The target is a FeoA family protein from Sporomusaceae: MPLVFARIGQKCIIKDFACSCAIRMRMVNMGLVPGCSVEVMNSVNGTLLVKVGQSRIMLENCLAHQIHVH

The starting binder is a nanobody (VHH): QVQLQESGGGLVQPGGSLRLSCAASGFTFSDYSMSWVRQAPGEGREWVSTISEDGSRTYYADSVEGRFTIARDNVKNTLYLLMDSLKSDDTAVYYCARPSDDYSHYLGYYWGQGTQVTVSS

Here is the predicted structure of the unmutated complex.
């Protein structure tokens, strides 16, 4: 399921990325890896605020569409 | 300018098969992952399947995995959904969807008009 379909407050486990190798590496460097827990905190102007571990990350909708969760 | 046109829907019996097509124009089709999303009467939109830009990765909702196959033809700018072993629960309008960089679009996608799939005995 693309992360953009998760409800606010939903905790998800990252499955994979539907994107090119270069974009995948950028996500991994931000701490977004398969098996990680991610929670959608809010959505503002098409940008998702997500919690990954103790960090909060702003994701553009175009990136959030590439993140697949269980 | 972005245009998505679904076709191939219809009435089918349980256990039957259909192939949906989505003709894309107004953008570089091979630059975008593409999705199928469905909406049953009185329900919200449900994600069905996604395919990566080059077709190397495919993703399915649990409810359709093993029965549906997503494919794309980047030469013909066409997205496909091959639906096998159809069930009454698959009855919905099926939408072709492309990610949008314009958040004024519903759920952050460009949408087609949809094609009706009806599975009834």
């Amino acid at each position: 399921m693309p992360l953009v379909f998760a409800r606010i407050g939903q905790k998800c486990i990252i499955k994979d990325f539907a994107c090119s190798c270069a974009i995948r590496m950028r996500m991994v460097n931000m701490g977004l890896v398969p098996g990680c827990s991610v929670e959608v905190m809010n959505s503002v102007n098409g940008t998702l605020l997500v919690k990954v571990g103790q960090s909060r990350i702003m994701l553009e909708n175009c990136l959030a569409h590439q993140i697949h969760v269980h | 300018q972005v245009q998505l046109q679904e076709s191939g829907g219809g009435l089918v019996q349980p256990g039957g098969s259909l192939r949906l097509s989505c003709a894309a124009s107004g953008f570089t089709f091979s630059d975008y992952s593409m999705s199928w999303v469905r909406q049953a009467p009185g329900e919200g939109r449900e994600w069905v399947s996604t395919i990566s830009e080059d077709g190397s990765r495919t993703y399915y909702a649990d409810s359709v995995e093993g029965r549906f196959t997503i494919a794309r033809d980047n030469v013909k700018n066409t997205l496909y959904l091959l639906m096998d072993s159809l069930k009454s629960d698959d009855t919905a309008v099926y939408y072709c969807a492309r990610p949008s960089d314009d958040y004024s679009h519903y759920l952050g996608y460009y949408w087609g008009q949809g094609t009706q799939v009806t599975v009834s005995s």

The site spans the target's N-terminal residues Met1, Pro2 and Phe5, a strand and loop from Asp16 to Ser20, a loop at Asn45, and a helix bearing Asn61, His65 and Gln66, followed by strand residue His68. The nanobody's framework Trp47 covers the N-terminal patch, CDR2 meets the strands, and CDR3 reaches Phe5, Asn45 and His65. Numbering is sequential along each chain and follows no antibody scheme. All structures and outcomes here are computed, so real binding may differ.

The first candidate carries the CDR2 mutations Glu53Pro and Tyr59Phe and is predicted to improve binding. Pro53, like the glutamate, only grazes target Ala18 and Cys19. Phe59 gives up the tyrosine's hydrogen bonds to target Asp16 and the Phe17 backbone, but rests against Asp16, Phe17, Ala18 and His68. The ring may matter more than the hydroxyl, although neither mutation is tested alone. Both enter the working design.

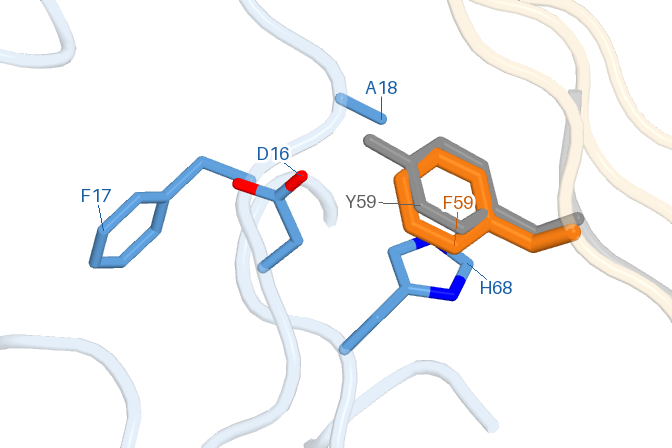
Tyr59Phe, with the old side chain in gray, the new one in orange, and target Asp16, Phe17, Ala18 and His68 in blue. Only one of the repeated predictions is pictured each time, with dashes for its possible hydrogen bonds; a bond that most other predictions lack is treated as absent in the text.

Ser33Trp in CDR1 with Tyr109Leu in CDR3 is strongly disfavored by the calculation. In the working design, Ser33 hydrogen-bonds to target Gln66, while Tyr109 lies against target Val4, Phe5 and His65 and hydrogen-bonds to that histidine. The candidate has no reliable pose, but tryptophan could crowd the serine's site, and a leucine side chain cannot form a hydrogen bond.

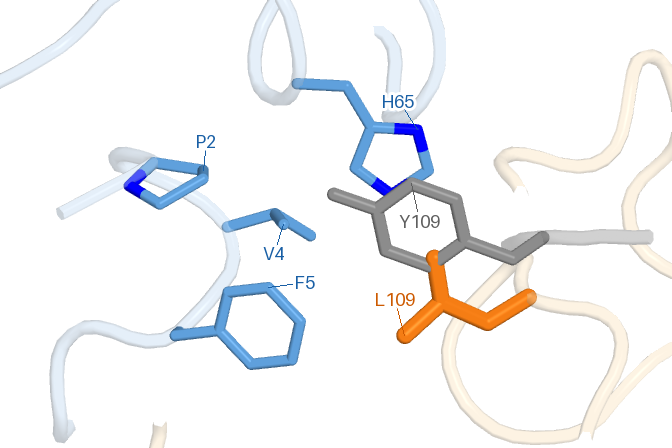
Tyr109Leu beside target Pro2, Val4, Phe5 and His65.

At the same positions, Ser33Tyr and Tyr109Arg are expected to hurt badly. The complex cannot be modelled with confidence. Both new side chains can donate hydrogen bonds, so that ability alone seems insufficient: the fit of a small serine at target Gln66, or of an aromatic ring at Phe5 and His65, may be what counts.

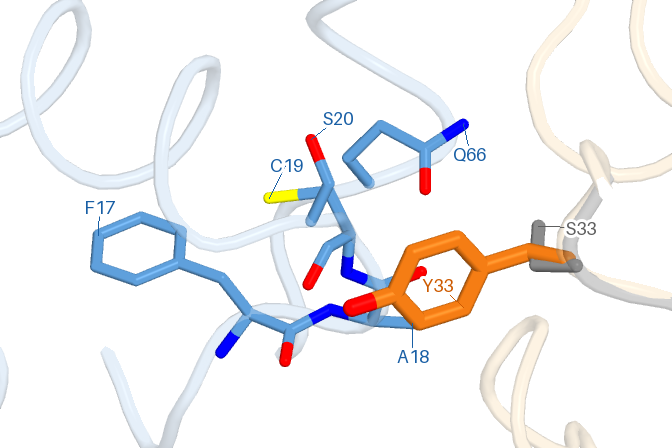
Ser33Tyr, laid onto the working design's pose, near target Ala18, Cys19 and Gln66.

Combining Thr50Glu and Phe59Leu is predicted to impair binding severely. Both original residues touch target His68, and Phe59 also covers Asp16 through Ala18. No dependable pose emerges. Glutamate may bring a poorly accommodated charge into this packed region, and leucine may cover the strand less well than a flat ring.

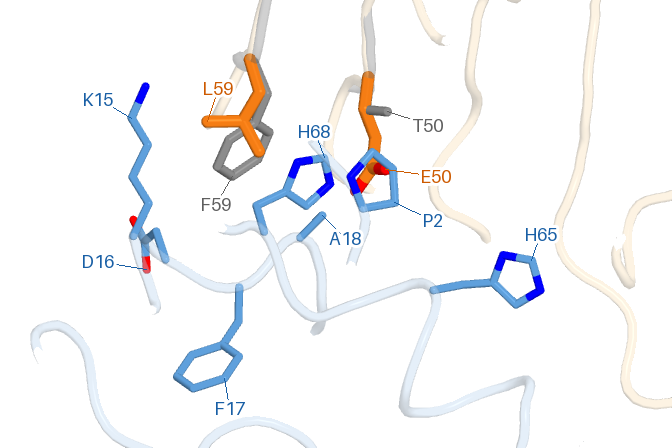
Phe59Leu and Thr50Glu, superimposed on the working design's pose, with target Asp16, Phe17, Ala18 and His68.

The calculation disfavors Pro53Phe with Arg57Gln. Phe53 reaches target Ser20, and the binder's Ser100 backbone gains a hydrogen bond to target Asn61. Gln57 keeps the bond to the target's Phe17 backbone and removes a positive charge near Arg24, but turns the salt bridge with Asp16 into a neutral hydrogen bond. That loss may outweigh the gains, or the bulk at position 53 may be unwelcome.

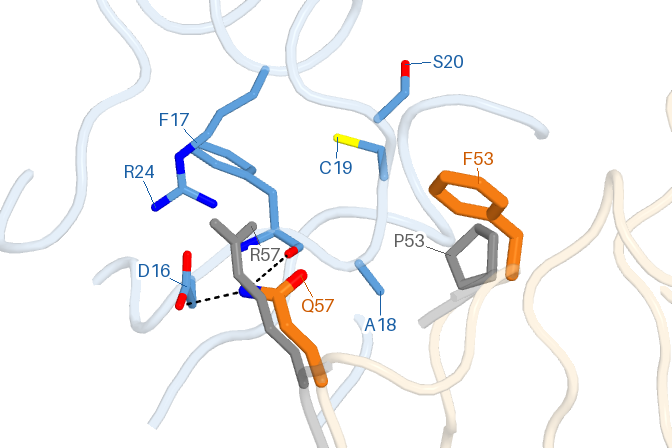
Arg57Gln and Pro53Phe with target Asp16, Phe17, Ser20 and Arg24.

The reversion Phe59Tyr, together with Asp101Ser, is expected to hurt. Tyr59 recovers its hydrogen bonds to target Asp16 and the Phe17 backbone, and binder residue 101 touches target Cys62 either way. Elsewhere, binder Ser33, Val37 and Tyr103 lose their contacts with target Gln66, Phe5 and Asn61, respectively. Local hydrogen bonds may thus come at the price of a poorer overall fit, and Phe59 stays.

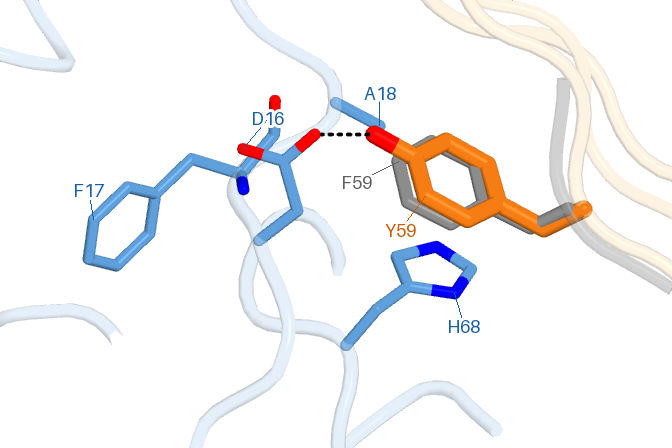
Phe59Tyr against target Asp16, Phe17, Ala18 and His68.

In CDR3, Pro99Ala and Tyr103Gly are favored by the calculation. Ala99 keeps the proline's contact with target His65, whereas Gly103 surrenders most of the tyrosine's packing against target Asn45, Gly46 and Asn61. Binder Val37 and Leu107 also leave target Phe5. In exchange, target Asn61 gains hydrogen bonds with the binder's Ser100 side chain and backbone and its Gly108 backbone. The smaller, more flexible residues plausibly let the loop settle against the helix. Both are carried forward.

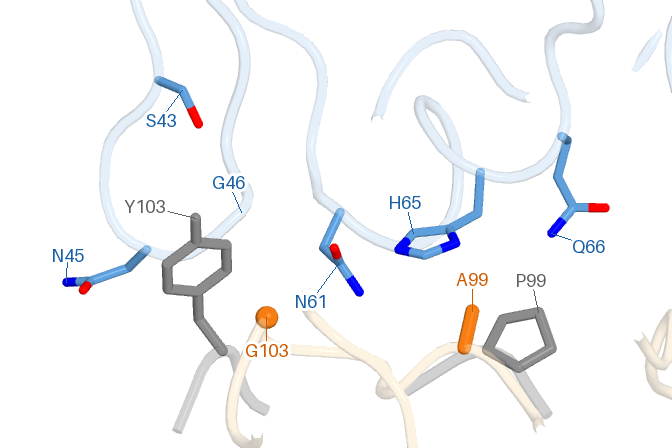
Tyr103Gly and Pro99Ala with target Asn45, Gly46, Asn61 and His65.

A candidate bearing Arg57Phe and Gly108Leu is predicted to impair binding greatly. It yields no trustworthy pose. Phenylalanine cannot reproduce the arginine's hydrogen bond to the target's Phe17 backbone. Binder Gly108 bonds through its backbone to target Asn61 and His65, a close approach that a side chain could obstruct.

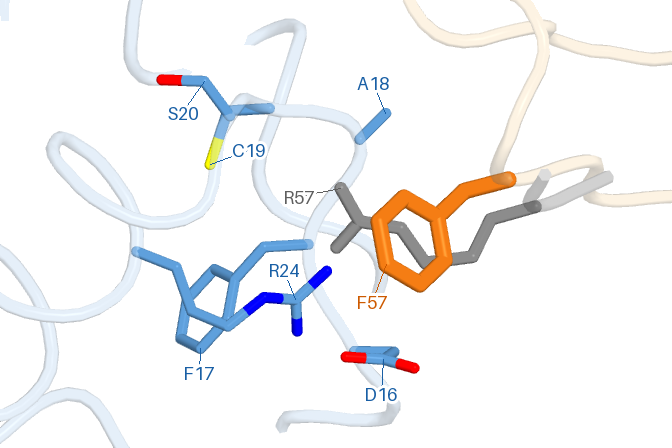
Arg57Phe near target Asp16, Phe17, Cys19 and Arg24.

Thr50Asn paired with Gly103Ile is heavily disfavored in the calculation. Asn50 keeps its contact with target His68 and adds a hydrogen bond to it, while Ile103 merely brushes target Asn45. However, the side chains of binder Ser33 and Ser100 lose their bonds to target Gln66 and Asn61. The new bond apparently does not compensate for a looser hold on the helix.

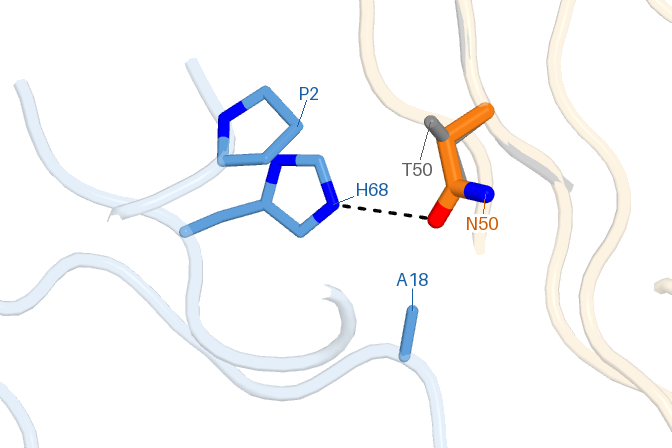
Thr50Asn beside target Pro2, Ala18 and His68.

Ser33Lys and Gly108Ala are expected to hurt severely. The nanobody cannot be placed with confidence. Lysine is probably too long for the spot where serine meets target Ala18 and Gln66, and even a methyl group at binder position 108 might disturb the backbone bonds to target Asn61 and His65. Either mutation could be responsible.

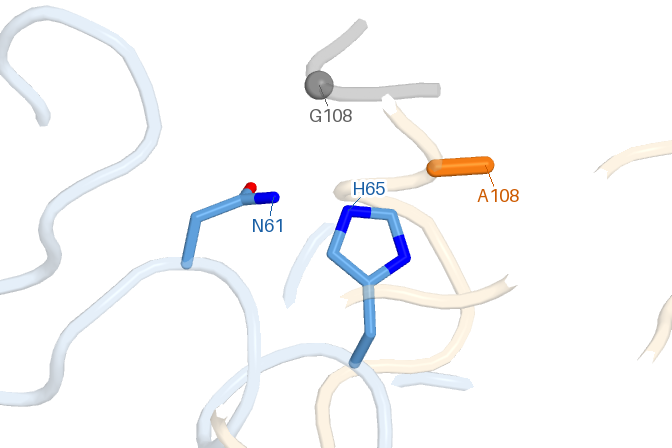
Gly108Ala, overlaid on the working design's pose, next to target Asn61 and His65.

The calculation strongly disfavors Phe59Leu with Ser100His. Leu59 still touches target Ala18 and His68 but no longer Asp16 or Phe17, and binder Arg57 loses its bond to the Phe17 backbone. His100 retains the backbone bond to target Asn61 but lacks the serine's side-chain bond. Renewed packing at target Phe5 and a bond from binder Ser33 to the target's Ala18 backbone seem unable to offset these losses.

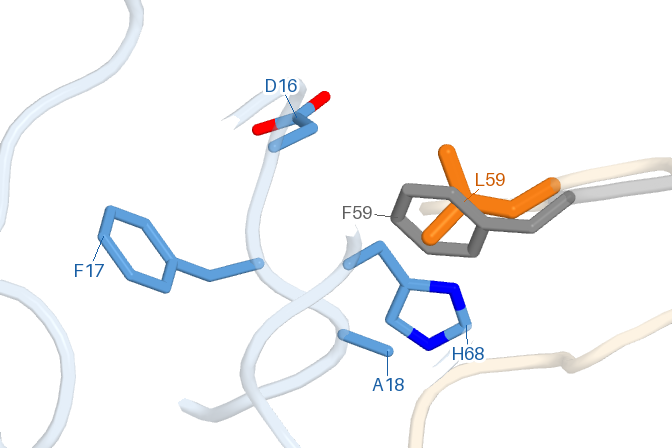
Phe59Leu facing target Asp16, Phe17, Ala18 and His68.

Introducing Pro53Val and Ser104Met is predicted to improve binding. Where proline touched only target Cys19, Val53 contacts Cys19 and Ser20 and forms a backbone-to-backbone hydrogen bond with Ala18, perhaps helped by the amide hydrogen that proline lacks. Met104 rests on target Asn45, whereas serine had no lasting contact, and the binder's Asp102 backbone now bonds to target Asn61. Both mutations join the working design.

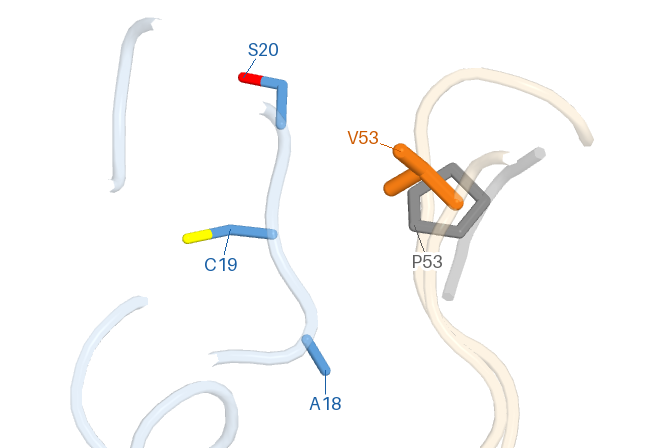
Pro53Val alongside target Ala18, Cys19 and Ser20.

Ser33Asn with Val53Ala is expected to hurt greatly. Asn33 bonds to the target's Ala18 backbone in place of Gln66, and Ala53 loses all steady contact. Binder Ser52 also leaves target Ala18, and Phe59 leaves target Asp16 and Phe17. CDR2 appears to loosen broadly, despite a new backbone bond from binder Gly103 to target Asn45.

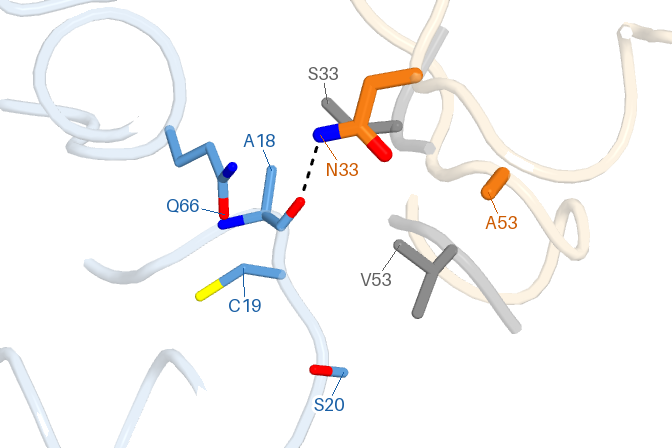
Ser33Asn and Val53Ala with target Ala18, Cys19, Ser20 and Gln66.

Together, Met104Asp and Tyr109Ala are predicted to impair binding. Asp104 drops the contact with target Asn45, although the binder's Gly103 backbone picks up a bond there. Ala109 only skims target His65, without the tyrosine's hydrogen bond or its contact with Phe5. Lost packing at either position could explain the result.

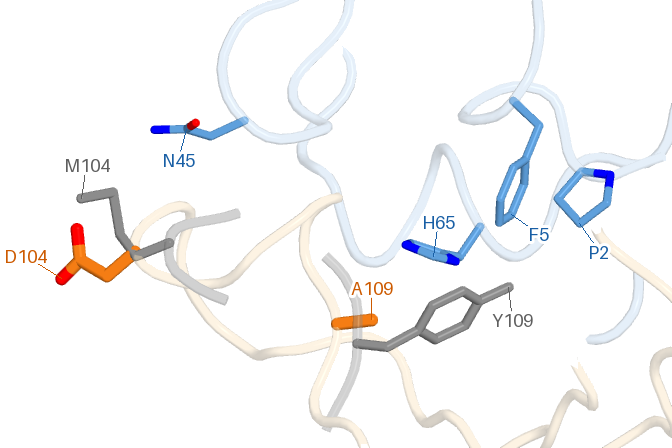
Tyr109Ala and Met104Asp with target Pro2, Phe5, Asn45 and His65.

Val53Ile combined with Met104Asp is disfavored by the calculation. Ile53 touches target Ser20 but loses Cys19 and the backbone bond to Ala18, suggesting that one extra carbon alters the fit. Asp104 again finds no steady partner, and binder Asp102 loses its backbone bond to target Asn61.

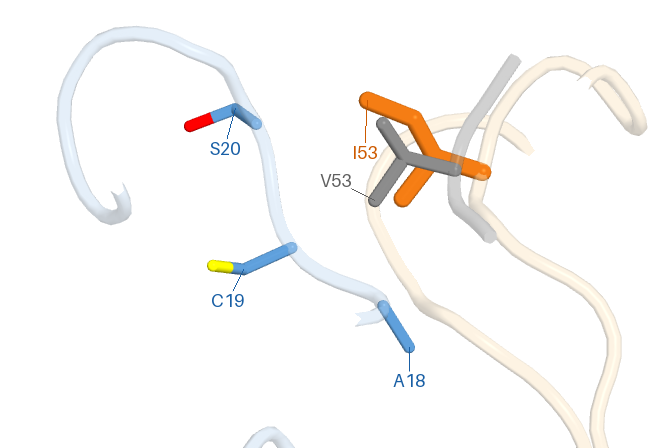
Val53Ile beside target Ala18, Cys19 and Ser20.

Val53Lys and Gly108Lys are expected to hurt badly. With no reliable pose, the cause is uncertain. Long, charged side chains could disrupt both the valine's fit along target Ala18 to Ser20 and the glycine's backbone bonds to target Asn61 and His65.

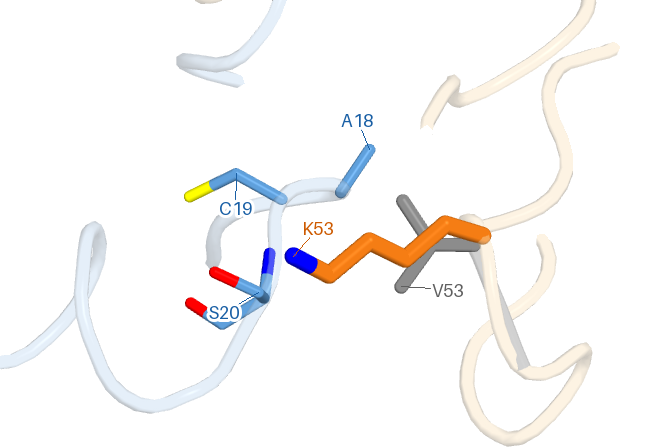
Val53Lys, placed on the working design's pose, near target Ala18, Cys19 and Ser20.

The best design overall carries Glu53Val, Tyr59Phe, Pro99Ala, Tyr103Gly and Ser104Met. It is strongly favored over the starting nanobody by the calculation, and its interface is predicted with confidence. Its sequence is: QVQLQESGGGLVQPGGSLRLSCAASGFTFSDYSMSWVRQAPGEGREWVSTISVDGSRTFYADSVEGRFTIARDNVKNTLYLLMDSLKSDDTAVYYCARASDDGMHYLGYYWGQGTQVTVSS

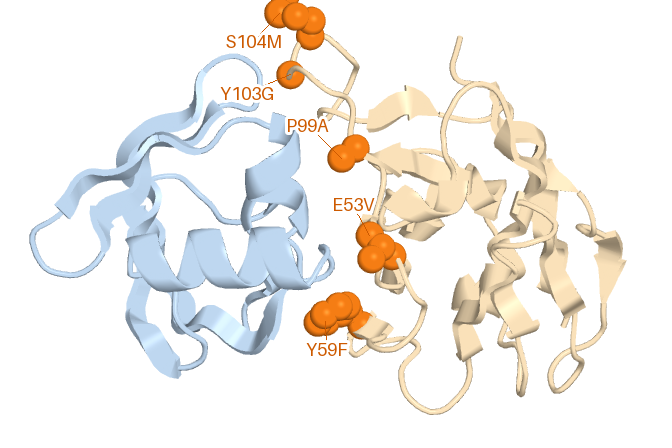
The final complex, with the target in pale blue, the binder in pale orange and the side chains that differ from the start as orange spheres.

The predictions favor a binder that lies closely along both the target's Asp16 to Ser20 segment and its Asn61 to Gln66 helix. Along the first, they favor Phe59 for flat packing, Arg57 for a salt bridge to target Asp16 and bonds to the target backbone, and a compact Val53 whose backbone pairs with target Ala18. Binder Trp47 and Thr50 cover target His68, with Trp47 extending over the N-terminal patch. At the helix, the preference is for small binder residues: Ser33 at target Gln66, Ala99 at His65, Ser100 at Asn61, and Gly108 bridging Asn61 and His65. Binder Tyr109 supplies a ring for target Phe5 and His65, while flexible Gly103 and nonpolar Met104 meet target Asn45.

Because the mutations come in pairs, these individual preferences remain inferences. The calculations argue against enlarging binder positions 33 or 108, replacing the rings at 59 or 109, exchanging Thr50 or Arg57, and placing aspartate at 104. They also disfavor candidates that gain a local hydrogen bond while losing the hydrogen bonds from binder Ser33 or Ser100 to the helix.